User: The target is a DUF2867 domain-containing protein from Nocardia: MPTYELVEIPERAALARSSGTDWDYIDSYEIALPPGAPIDPRKWTRKIFFGNPFPDRECDEREHVTADVLAVLDFVVSVLVDDGTVTITSLVKYRNRWGRRYFAVVRPFHRRLVPWMLARAARSFAR

The starting antibody Fv, numbered sequentially along each chain, is: VH: EVQLLESGGGLVQPGGSLRLSCAASGFTFSSYRMSWVRQAPGKGLEWVSSIYQVSGSTYYADSVKGRFTISRDNSKNTLYLQMNSLRAEDTAVYYCAREPRRRPRSPDDEPVWGQGTTVTVSS VL: QAVLTQPASLSASPGASASLTCTLRSGISVRLYSIYWYQQKPGSPPQYLLRYYSDSLKQQGSGVPSRFSGSKDASANAGILLISGLQSEDEADYYCMIQDRFALVFGGGTKLTVL

Computed backbone of the complex, before any changes:
């Protein structure tokens, strides 16, 4: 089973880094790029999320960024395929105290589910 | 023990060329991004160039772009810096560096620097 | 438009604490960078001290005393190196660094004097 790791946001995640400032929550999970797996970040997004559940915001040859604005928080999701790794980064900004409360409930599930989806996508491409 | 040992420094005239080498030991060289950093006498640290471990992509500071070439030979655990068209402002101690990993769990993830090799560009 | 700004000098007494700052330029956020700290004594190469990205992603360099610690001040957009229990041997130049896109970017350095 591919092993994911909690990491710092990649220095080459330029699209995520330019998508905003003053984030309230940031995490990044990284996994090794399986031999023969696609290098197109959009294919990784679709595999990780069983489609493309969030509006596209920006994409280049290495990084695919999706984002949404909700009533109580804003979020950005970045998938970077670079230099032998795939990294998913989540950036969240709370609009108010309700957004903070909402994400406090979501956070434990997010921290288990997102890396699991990344690892599952890597297993799927490794065959 | 992790070691980086630079060599190839010396005195050279403006317009000349010099090739620096950095012998690496004690770690899996092919798994790390490597860089050169220099320090002019009495000045601060200046990044010169980096080379990526998987893609082999190379990047340069504007001050050296077009004149310097970074390369690596993973079979010899050696990093190189070819310096052409040298100028007086290239005079510095040149350090070989192993760049850190994004997951700071062990000594394998920390940056490592060599002792440096001195390049003097003077008439 | 320096990417990283450090004060040129700082003085503090033995036994006191020194707080060295590394301020990122506007337009980039300290929250998105690991801040690396190096100590350099005259005639010697820089020595890695520590890195700080978050409380869960930080690292003390091998052999570096625990009186050195890293943190961030998000309101000032700055990385902080705290040196407590200052000793005369802590007198040195201190550099901060970030990995920015393809480059290593260094601050100008702070000369710490222990009086």
């Amino acid at each position: 089973m591919p092993t994911y790791e909690l990491v710092e946001i990649p220095e080459r995640a330029a699209l995520a880094r330019s998508s905003g400032t003053d984030w309230d929550y940031i995490d990044s999970y990284e996994i090794a790029l399986p031999p023969g797996a696609p290098i197109d970040p959009r294919k990784w997004t679709r595999k990780i999320f069983f489609g493309n559940p969030f509006p596209d915001r920006e994409c280049d040859e290495r990084e695919h960024v999706t984002a949404d604005v909700l009533a109580v928080l804003d979020f950005v999701v970045s998938v970077l395929v670079d230099d032998g790794t795939v990294t998913i980064t989540s950036l969240v900004k709370y609009r108010n105290r309700w957004g903070r409360r909402y994400f406090a409930v979501v956070r434990p599930f997010h921290r288990r589910l997102v890396p699991w989806m990344l690892a599952r996508a890597a297993r799927s491409f490794a065959r | 023990e992790v070691q980086l040992l630079e060599s190839g420094g010396g005195l050279v005239q403006p317009g000349g060329s010099l090739r620096l080498s950095c012998a690496a030991s004690g770690f899996t060289f092919s798994s790390y991004r490597m860089s050169w950093v220099r320090q002019a006498p009495g000045k601060g640290l200046e990044w010169v160039s980096s080379i990526y471990q998987v893609s082999g992509s190379t990047y340069y500071a504007d001050s050296v772009k077009g004149r310097f070439t970074i390369s690596r030979d993973n079979s010899k655990n050696t990093l190189y810096l070819q310096m052409n068209s040298l100028r007086a402002e290239d005079t510095a101690v040149y350090y070989c560096a192993r760049e850190p990993r994004r997951r700071p769990r062990s000594p394998d993830d920390e940056p490592v620097w060599g002792q440096g090799t001195t390049v003097t560009v003077s008439s | 438009q320096a990417v990283l700004t450090q004060p040129a000098s700082l003085s503090a007494s033995p036994g006191a604490s020194a707080s060295l700052t590394c301020t990122l330029r506007s337009g980039i956020s300290v929250r998105l960078y690991s801040i690396y700290w190096y100590q350099q004594k005259p005639g010697s190469p820089p020595q890695y001290l520590l890195r700080y990205y978050s409380d869960s992603l930080k690292q003390q360099g091998s052999g570096v005393p625990s009186r050195f610690s890293g943190s961030k001040d998000a309101s000032a957009n700055a990385g902080i190196l705290l040196i407590s229990g200052l000793q005369s041997e802590d007198e040195a130049d201190y550099y901060c660094m970030i990995q920015d896109r393809f480059a290593l970017v260094f601050g100008g350095g702070t000369k710490l004097t222990v009086l």

Expert: Every structure and binding outcome discussed here is computed rather than measured.

User: Light-chain L32, in CDR-L1, packs against target I9 and I26, and its backbone hydrogen-bonds to target R17. How does L32V affect recognition of the target?

Expert: Predicted recognition suffers badly, so the starting design stays. Valine keeps the backbone bond and touches target I9 and R17, but not I26. The shorter side chain probably cannot fill this hydrophobic patch.

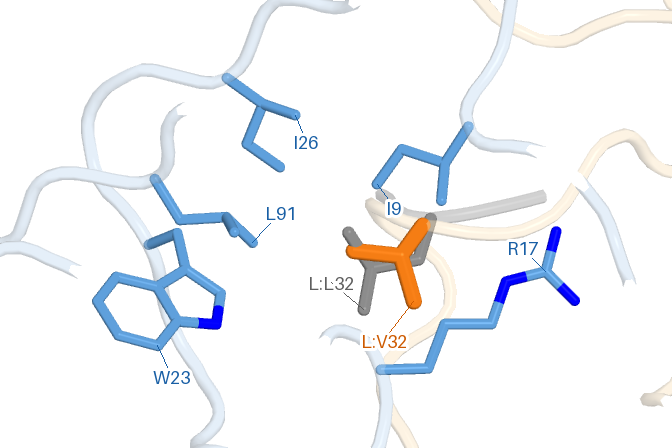
Light-chain L32V, with the old side chain in gray, the new one in orange, and target residues including I9, R17 and I26 in blue. Throughout, dashed lines are the polar contacts of just the one model drawn; the discussion ignores those that don't recur across predictions.

User: Heavy-chain R33, in CDR-H1, forms a salt bridge with target E11. Does the antibody bind better with R33Y?

Expert: No, it is predicted to bind worse, and arginine stays. Tyrosine packs against and hydrogen-bonds to target R12 and D83, but the salt bridge goes, as do some CDR-H2 contacts with those same residues. The new contacts apparently cannot make up for a positive charge beside target E11.

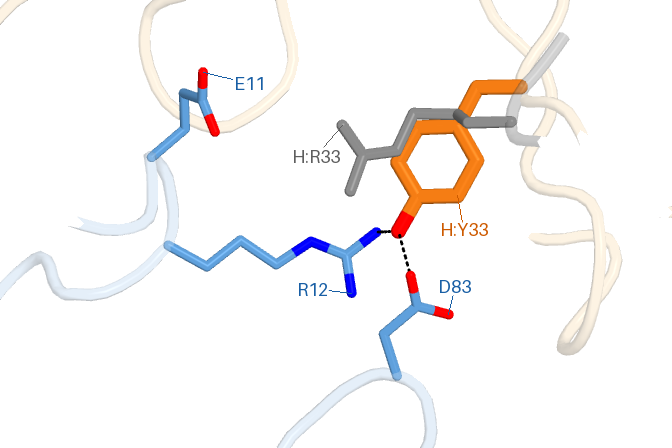
Heavy-chain R33Y with target E11, R12 and D83.

User: Light-chain R31, in CDR-L1, hydrogen-bonds to the backbone of target W23. Light-chain Y53, in CDR-L2, lies against target E8 and I9 and hydrogen-bonds to the I9 backbone. Does R31V+Y53N weaken binding?

Expert: Yes, predicted binding falls sharply, and neither replacement is kept. The variant cannot be placed reliably on the target, so its contacts are unknown. Losing arginine's reach, the aromatic ring, or both could be responsible.

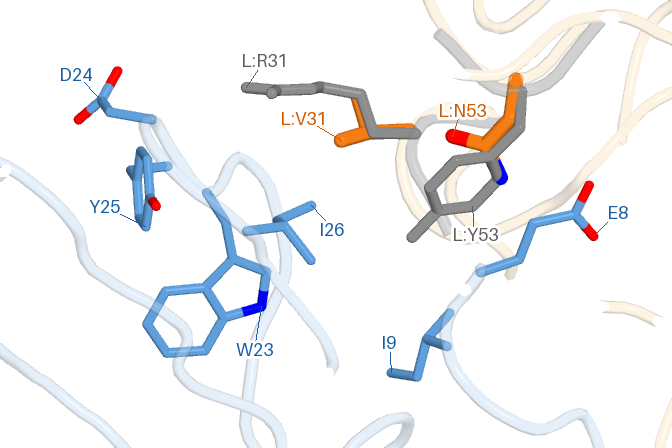
Light-chain R31V+Y53N, laid onto the earlier design's pose, near target E8, I9, W23 and I26.

User: Heavy-chain R102, in CDR-H3, forms salt bridges with target E11 and E30, rests on V7 and P10, and shares a backbone hydrogen bond with E8. What does R102W do to recognition?

Expert: Recognition is predicted to suffer greatly, so R102 remains. No dependable binding arrangement emerges. Tryptophan is bulky and uncharged, and likely a poor substitute for a flexible side chain that reaches the target's glutamates.

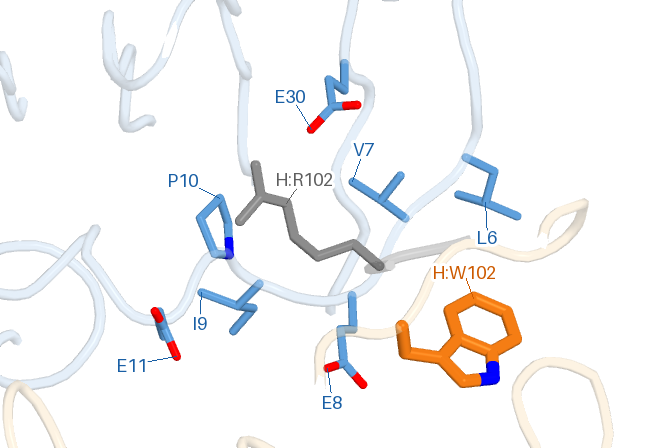
Heavy-chain R102W with target V7, E8, P10, E11 and E30.

User: Light-chain L32 sits against target I9 and I26, while light-chain F102, in CDR-L3, leans on target R12. Is binding better with L32W+F102Q?

Expert: No, modelled binding is far worse, and the pair is dropped. The complex is too uncertain for contacts to be read. Tryptophan may be too large where valine seems too small, but this trial cannot separate its effect from that of F102Q.

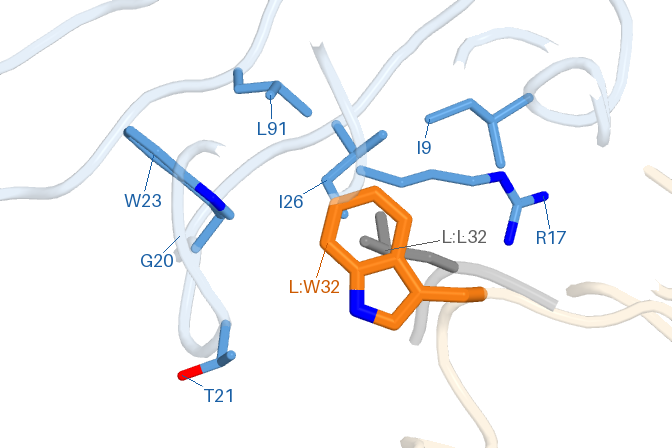
Light-chain L32W with target I9, R17, W23 and I26.

User: Heavy-chain S55, in CDR-H2, hydrogen-bonds through its backbone to target D83. Does S55D weaken binding?

Expert: No, it strengthens predicted binding and becomes part of the best design so far. Aspartate forms salt bridges with target R12 and R62, which seem to outweigh the nearby negative charge of target D82. Contacts also shift elsewhere, with heavy-chain R102 gaining a hydrogen bond to target T85.

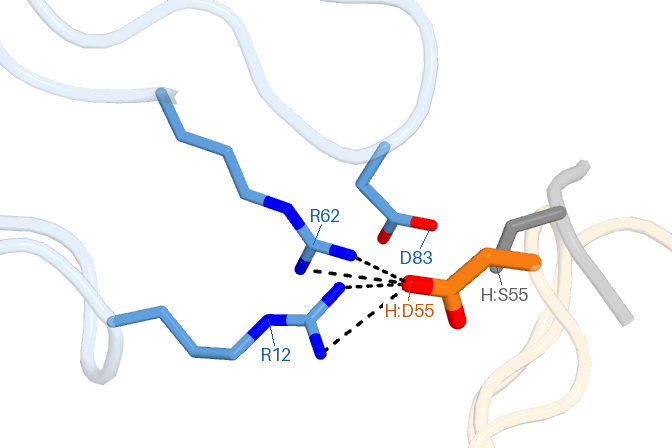
Heavy-chain S55D with target R12, R62 and D83.

User: In that design, light-chain Y53 still touches target E8 and I9 and bonds to the I9 backbone, while light-chain F102 has no consistent contact. Could you help me understand how Y53F+F102G affects recognition?

Expert: Predicted recognition improves, and both replacements carry forward. Phenylalanine gives up the hydrogen bond but keeps the packing, and glycine only grazes target E11 and R12. Heavy-chain S57 and Y59 gain hydrogen bonds to target R12. A less polar ring may suit position 53, or removing bulk at 102 may free target R12; this trial alone cannot say which.

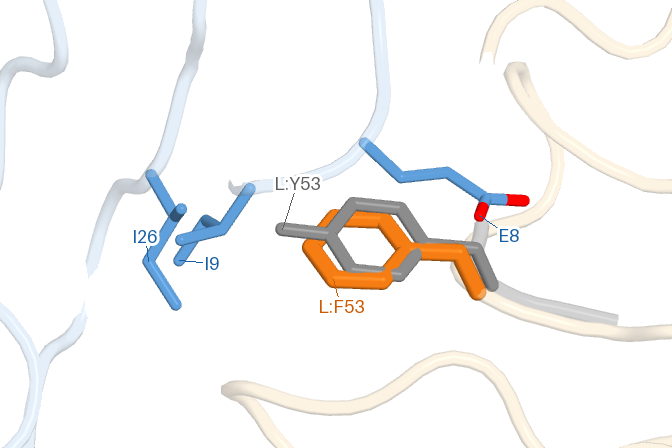
Light-chain Y53F with target E8, I9 and I26.

User: Heavy-chain V54, in CDR-H2, meets target D83 through packing and a backbone hydrogen bond. Heavy-chain P104, in CDR-H3, just brushes target E8. Does V54S+P104Y bind better?

Expert: No, the prediction is about the same, so neither is adopted. Serine touches and hydrogen-bonds to target D83, and tyrosine does likewise with E8. Losses elsewhere, including the salt bridge from heavy-chain R103 to target E5, may cancel the gains.

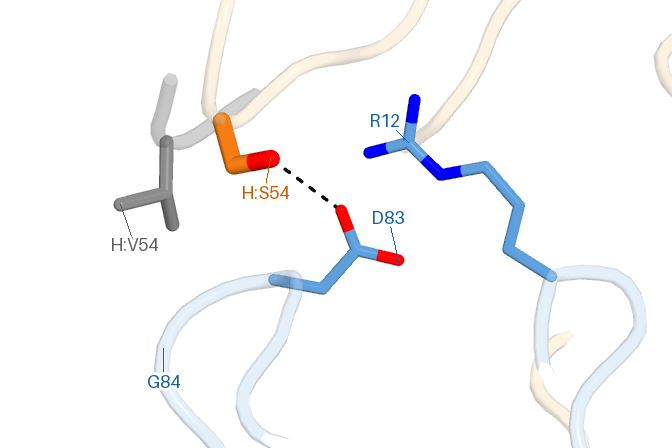
Heavy-chain V54S with target R12, D83 and G84.

User: Heavy-chain P100, in CDR-H3, makes no lasting contact with the target. Does P100D weaken binding?

Expert: Yes, computed binding is much weaker, and proline stays. Aspartate makes no lasting contact either, but nearby heavy-chain R102 loses its packing against target V7 and P10 and trades its backbone bond with E8 for a salt bridge. Proline's rigidity probably holds the loop in the shape that seats R102.

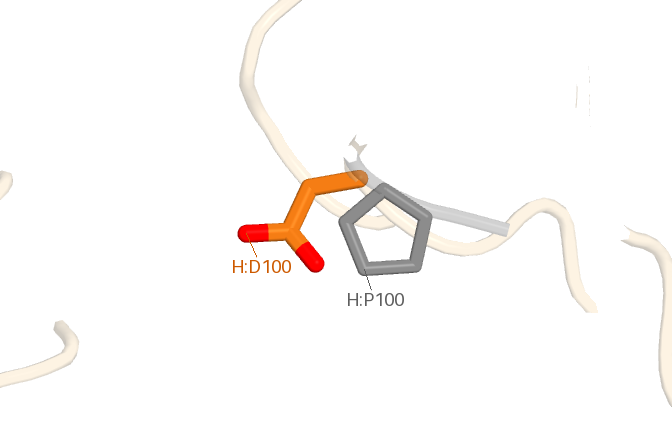
Heavy-chain P100D, with no target residue close enough to be drawn.

User: Heavy-chain Y59, in CDR-H2, hydrogen-bonds to target R12. How does recognition change with Y59R?

Expert: It suffers in the prediction, so tyrosine is retained. The new arginine puts a positive charge near target R12 in place of the hydrogen bond, and light-chain R101 loses its backbone bond with target E11. Repulsion between the arginines is the likely cause.

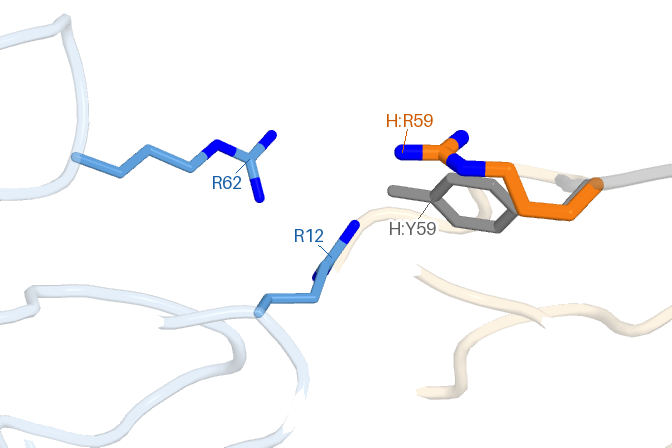
Heavy-chain Y59R with target R12 and R62.

User: Heavy-chain R33 packs against target E11 and pairs with its charge. Heavy-chain R105, in CDR-H3, forms a salt bridge with target E5 and a hydrogen bond to the L6 backbone. Does R33S+R105G improve binding?

Expert: No, binding is expected to be far worse, and both arginines stay. Neither small residue holds a contact with the target, and hydrogen bonds to target E11, R12 and D83 vanish elsewhere. Removing positive charges from opposite acidic residues plausibly explains the drop, though each replacement's share is unknown.

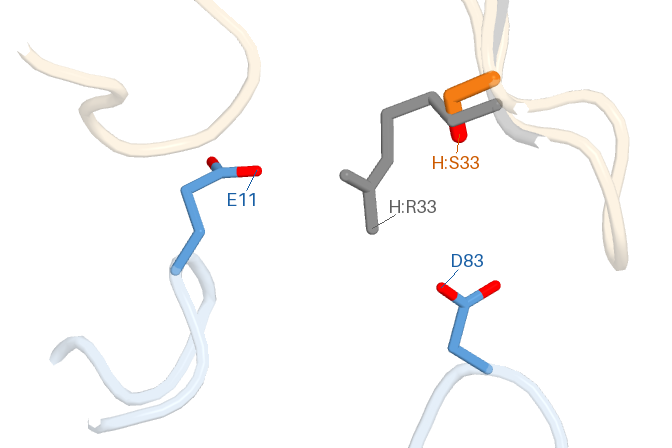
Heavy-chain R33S with target E11 and D83.

User: Heavy-chain Q53, in CDR-H2, hydrogen-bonds to target D83. Is binding weakened by Q53R?

Expert: No, it is predicted to strengthen, and Q53R joins the best design so far. Arginine forms a salt bridge with target D83, along with hydrogen bonds involving each residue's backbone. Heavy-chain R102 gains a salt bridge with target D82, while heavy-chain D55 loses its bridge to target R62. A positive side chain seems to suit this acidic stretch better than a neutral amide.

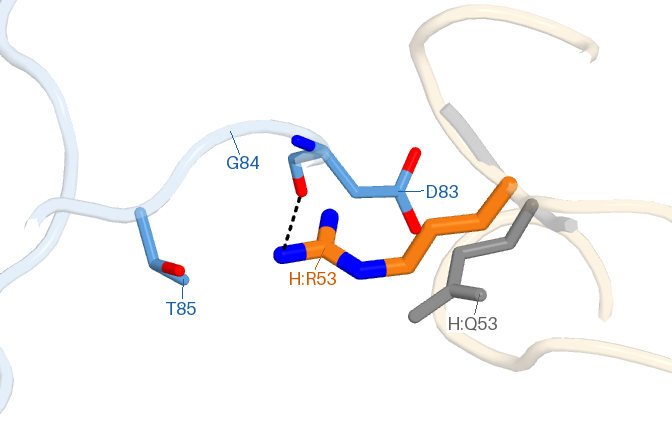
Heavy-chain Q53R with target D83, G84 and T85.

User: Light-chain R101, in CDR-L3, touches target A14 and makes a backbone-to-backbone hydrogen bond with target E11. What is the effect of R101K on recognition?

Expert: Predicted recognition looks essentially the same, so arginine is left in place. Lysine preserves both interactions, as is reasonable for another long, positive side chain.

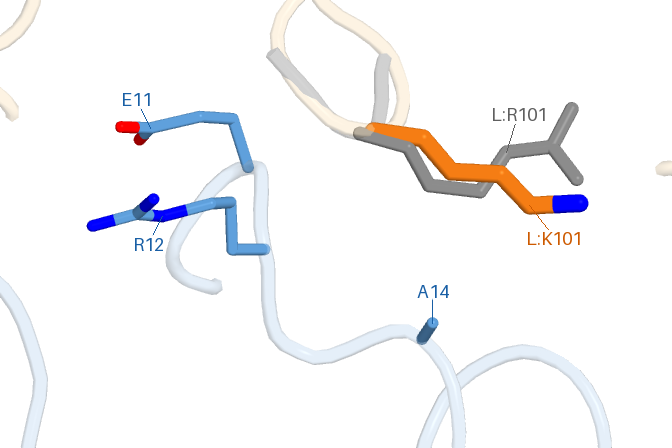
Light-chain R101K with target E11, R12 and A14.

User: Light-chain F53 now lies against target E8, I9 and I26. Does the antibody bind better with F53Y?

Expert: No, far worse by prediction, so phenylalanine stays. Tyrosine touches target E8 and I9 but not I26, and light-chain L32 loses its packing against target I9 and R17. The hydroxyl probably disturbs the fit around this hydrophobic patch. This trial isolates position 53 and supports a role for Y53F in the earlier paired gain, while the contribution of light-chain F102G remains open.

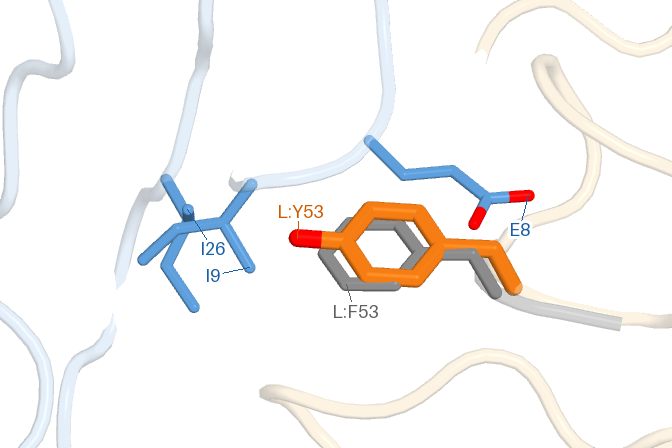
Light-chain F53Y with target E8, I9 and I26.

User: Light-chain R101 still has its backbone bond with target E11 and its contact with A14. Does R101G weaken binding?

Expert: No, modelled binding looks unaffected, and the best design so far is unchanged. Glycine loses the contact with target A14 but keeps the backbone bond. Together with the lysine result, this suggests that the side chain matters little here.

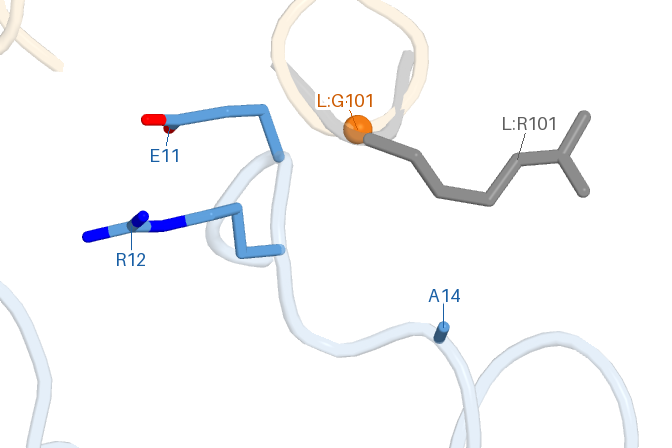
Light-chain R101G with target E11, R12 and A14.

User: Light-chain L57, in CDR-L2, rests along target L6, V7 and E8. I wonder how L57D affects recognition.

Expert: Computed recognition suffers severely, and leucine is kept. The variant has no trustworthy placement on the target. Aspartate presumably removes nonpolar packing while bringing a negative charge close to target E8.

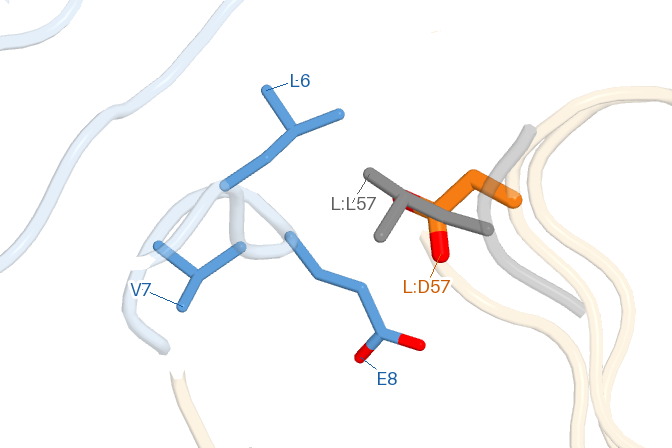
Light-chain L57D, laid onto the earlier design's pose, near target L6, V7 and E8.

User: Light-chain G27, in CDR-L1, has no regular contact with the target. Is binding better with G27T?

Expert: No, it is predicted to be about the same, and glycine stays. Threonine does not engage the target either, which probably explains the tolerance.

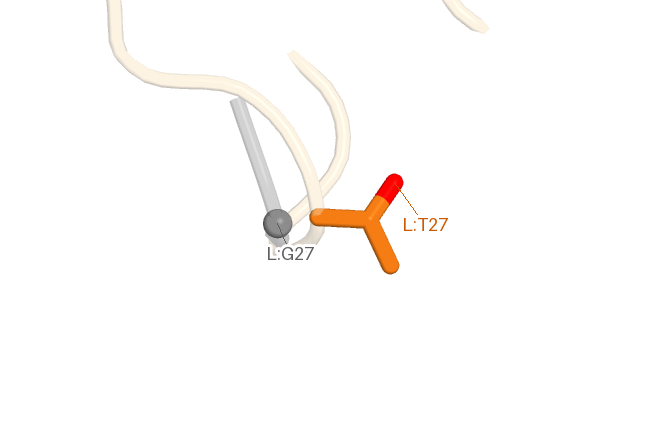
Light-chain G27T, with no target residue near enough to be shown.

User: Which design ranks best overall?

Expert: The one with heavy-chain Q53R+S55D and light-chain Y53F+F102G. It is predicted to bind far better than the start, and its interface is modelled with confidence.

Its sequence is: VH: EVQLLESGGGLVQPGGSLRLSCAASGFTFSSYRMSWVRQAPGKGLEWVSSIYRVDGSTYYADSVKGRFTISRDNSKNTLYLQMNSLRAEDTAVYYCAREPRRRPRSPDDEPVWGQGTTVTVSS VL: QAVLTQPASLSASPGASASLTCTLRSGISVRLYSIYWYQQKPGSPPQYLLRYFSDSLKQQGSGVPSRFSGSKDASANAGILLISGLQSEDEADYYCMIQDRGALVFGGGTKLTVL

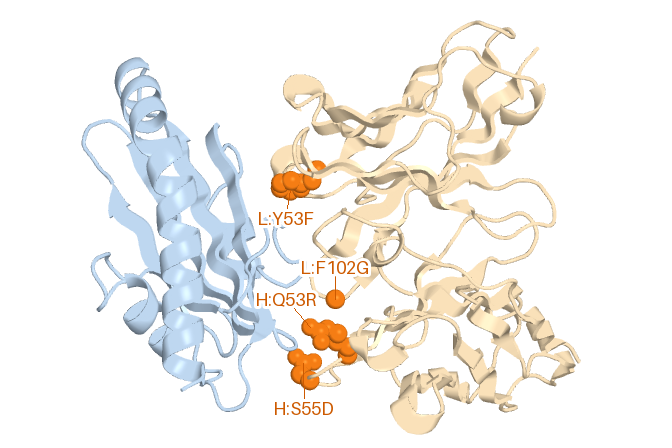
The whole final complex, with the target in pale blue, the antibody in pale orange and the side chains that differ from the start as orange spheres.

User: What does this target want from a binder?

Expert: The predictions favor charges matched locally. Heavy-chain arginines serve the acidic sites: R33 at target E11, R53 at target D83, R102 at target E11, E30 and D82, and R103 and R105 at target E5. Target R12 instead favors acidic or hydrogen-bonding partners, supplied by heavy-chain D55, S57 and Y59.

On the light chain, they favor closely fitting nonpolar side chains: L32 and F53 against target I9 and I26, and L57 along target L6 to E8. They also favor keeping heavy-chain P100, probably for loop shape, while light-chain positions 27 and 101 tolerate the replacements tried.

The changes to avoid, by these predictions, are removing the arginines facing target E11, putting a positive charge beside target R12, shortening light-chain L32, adding a hydroxyl to light-chain F53 and making light-chain position 57 acidic.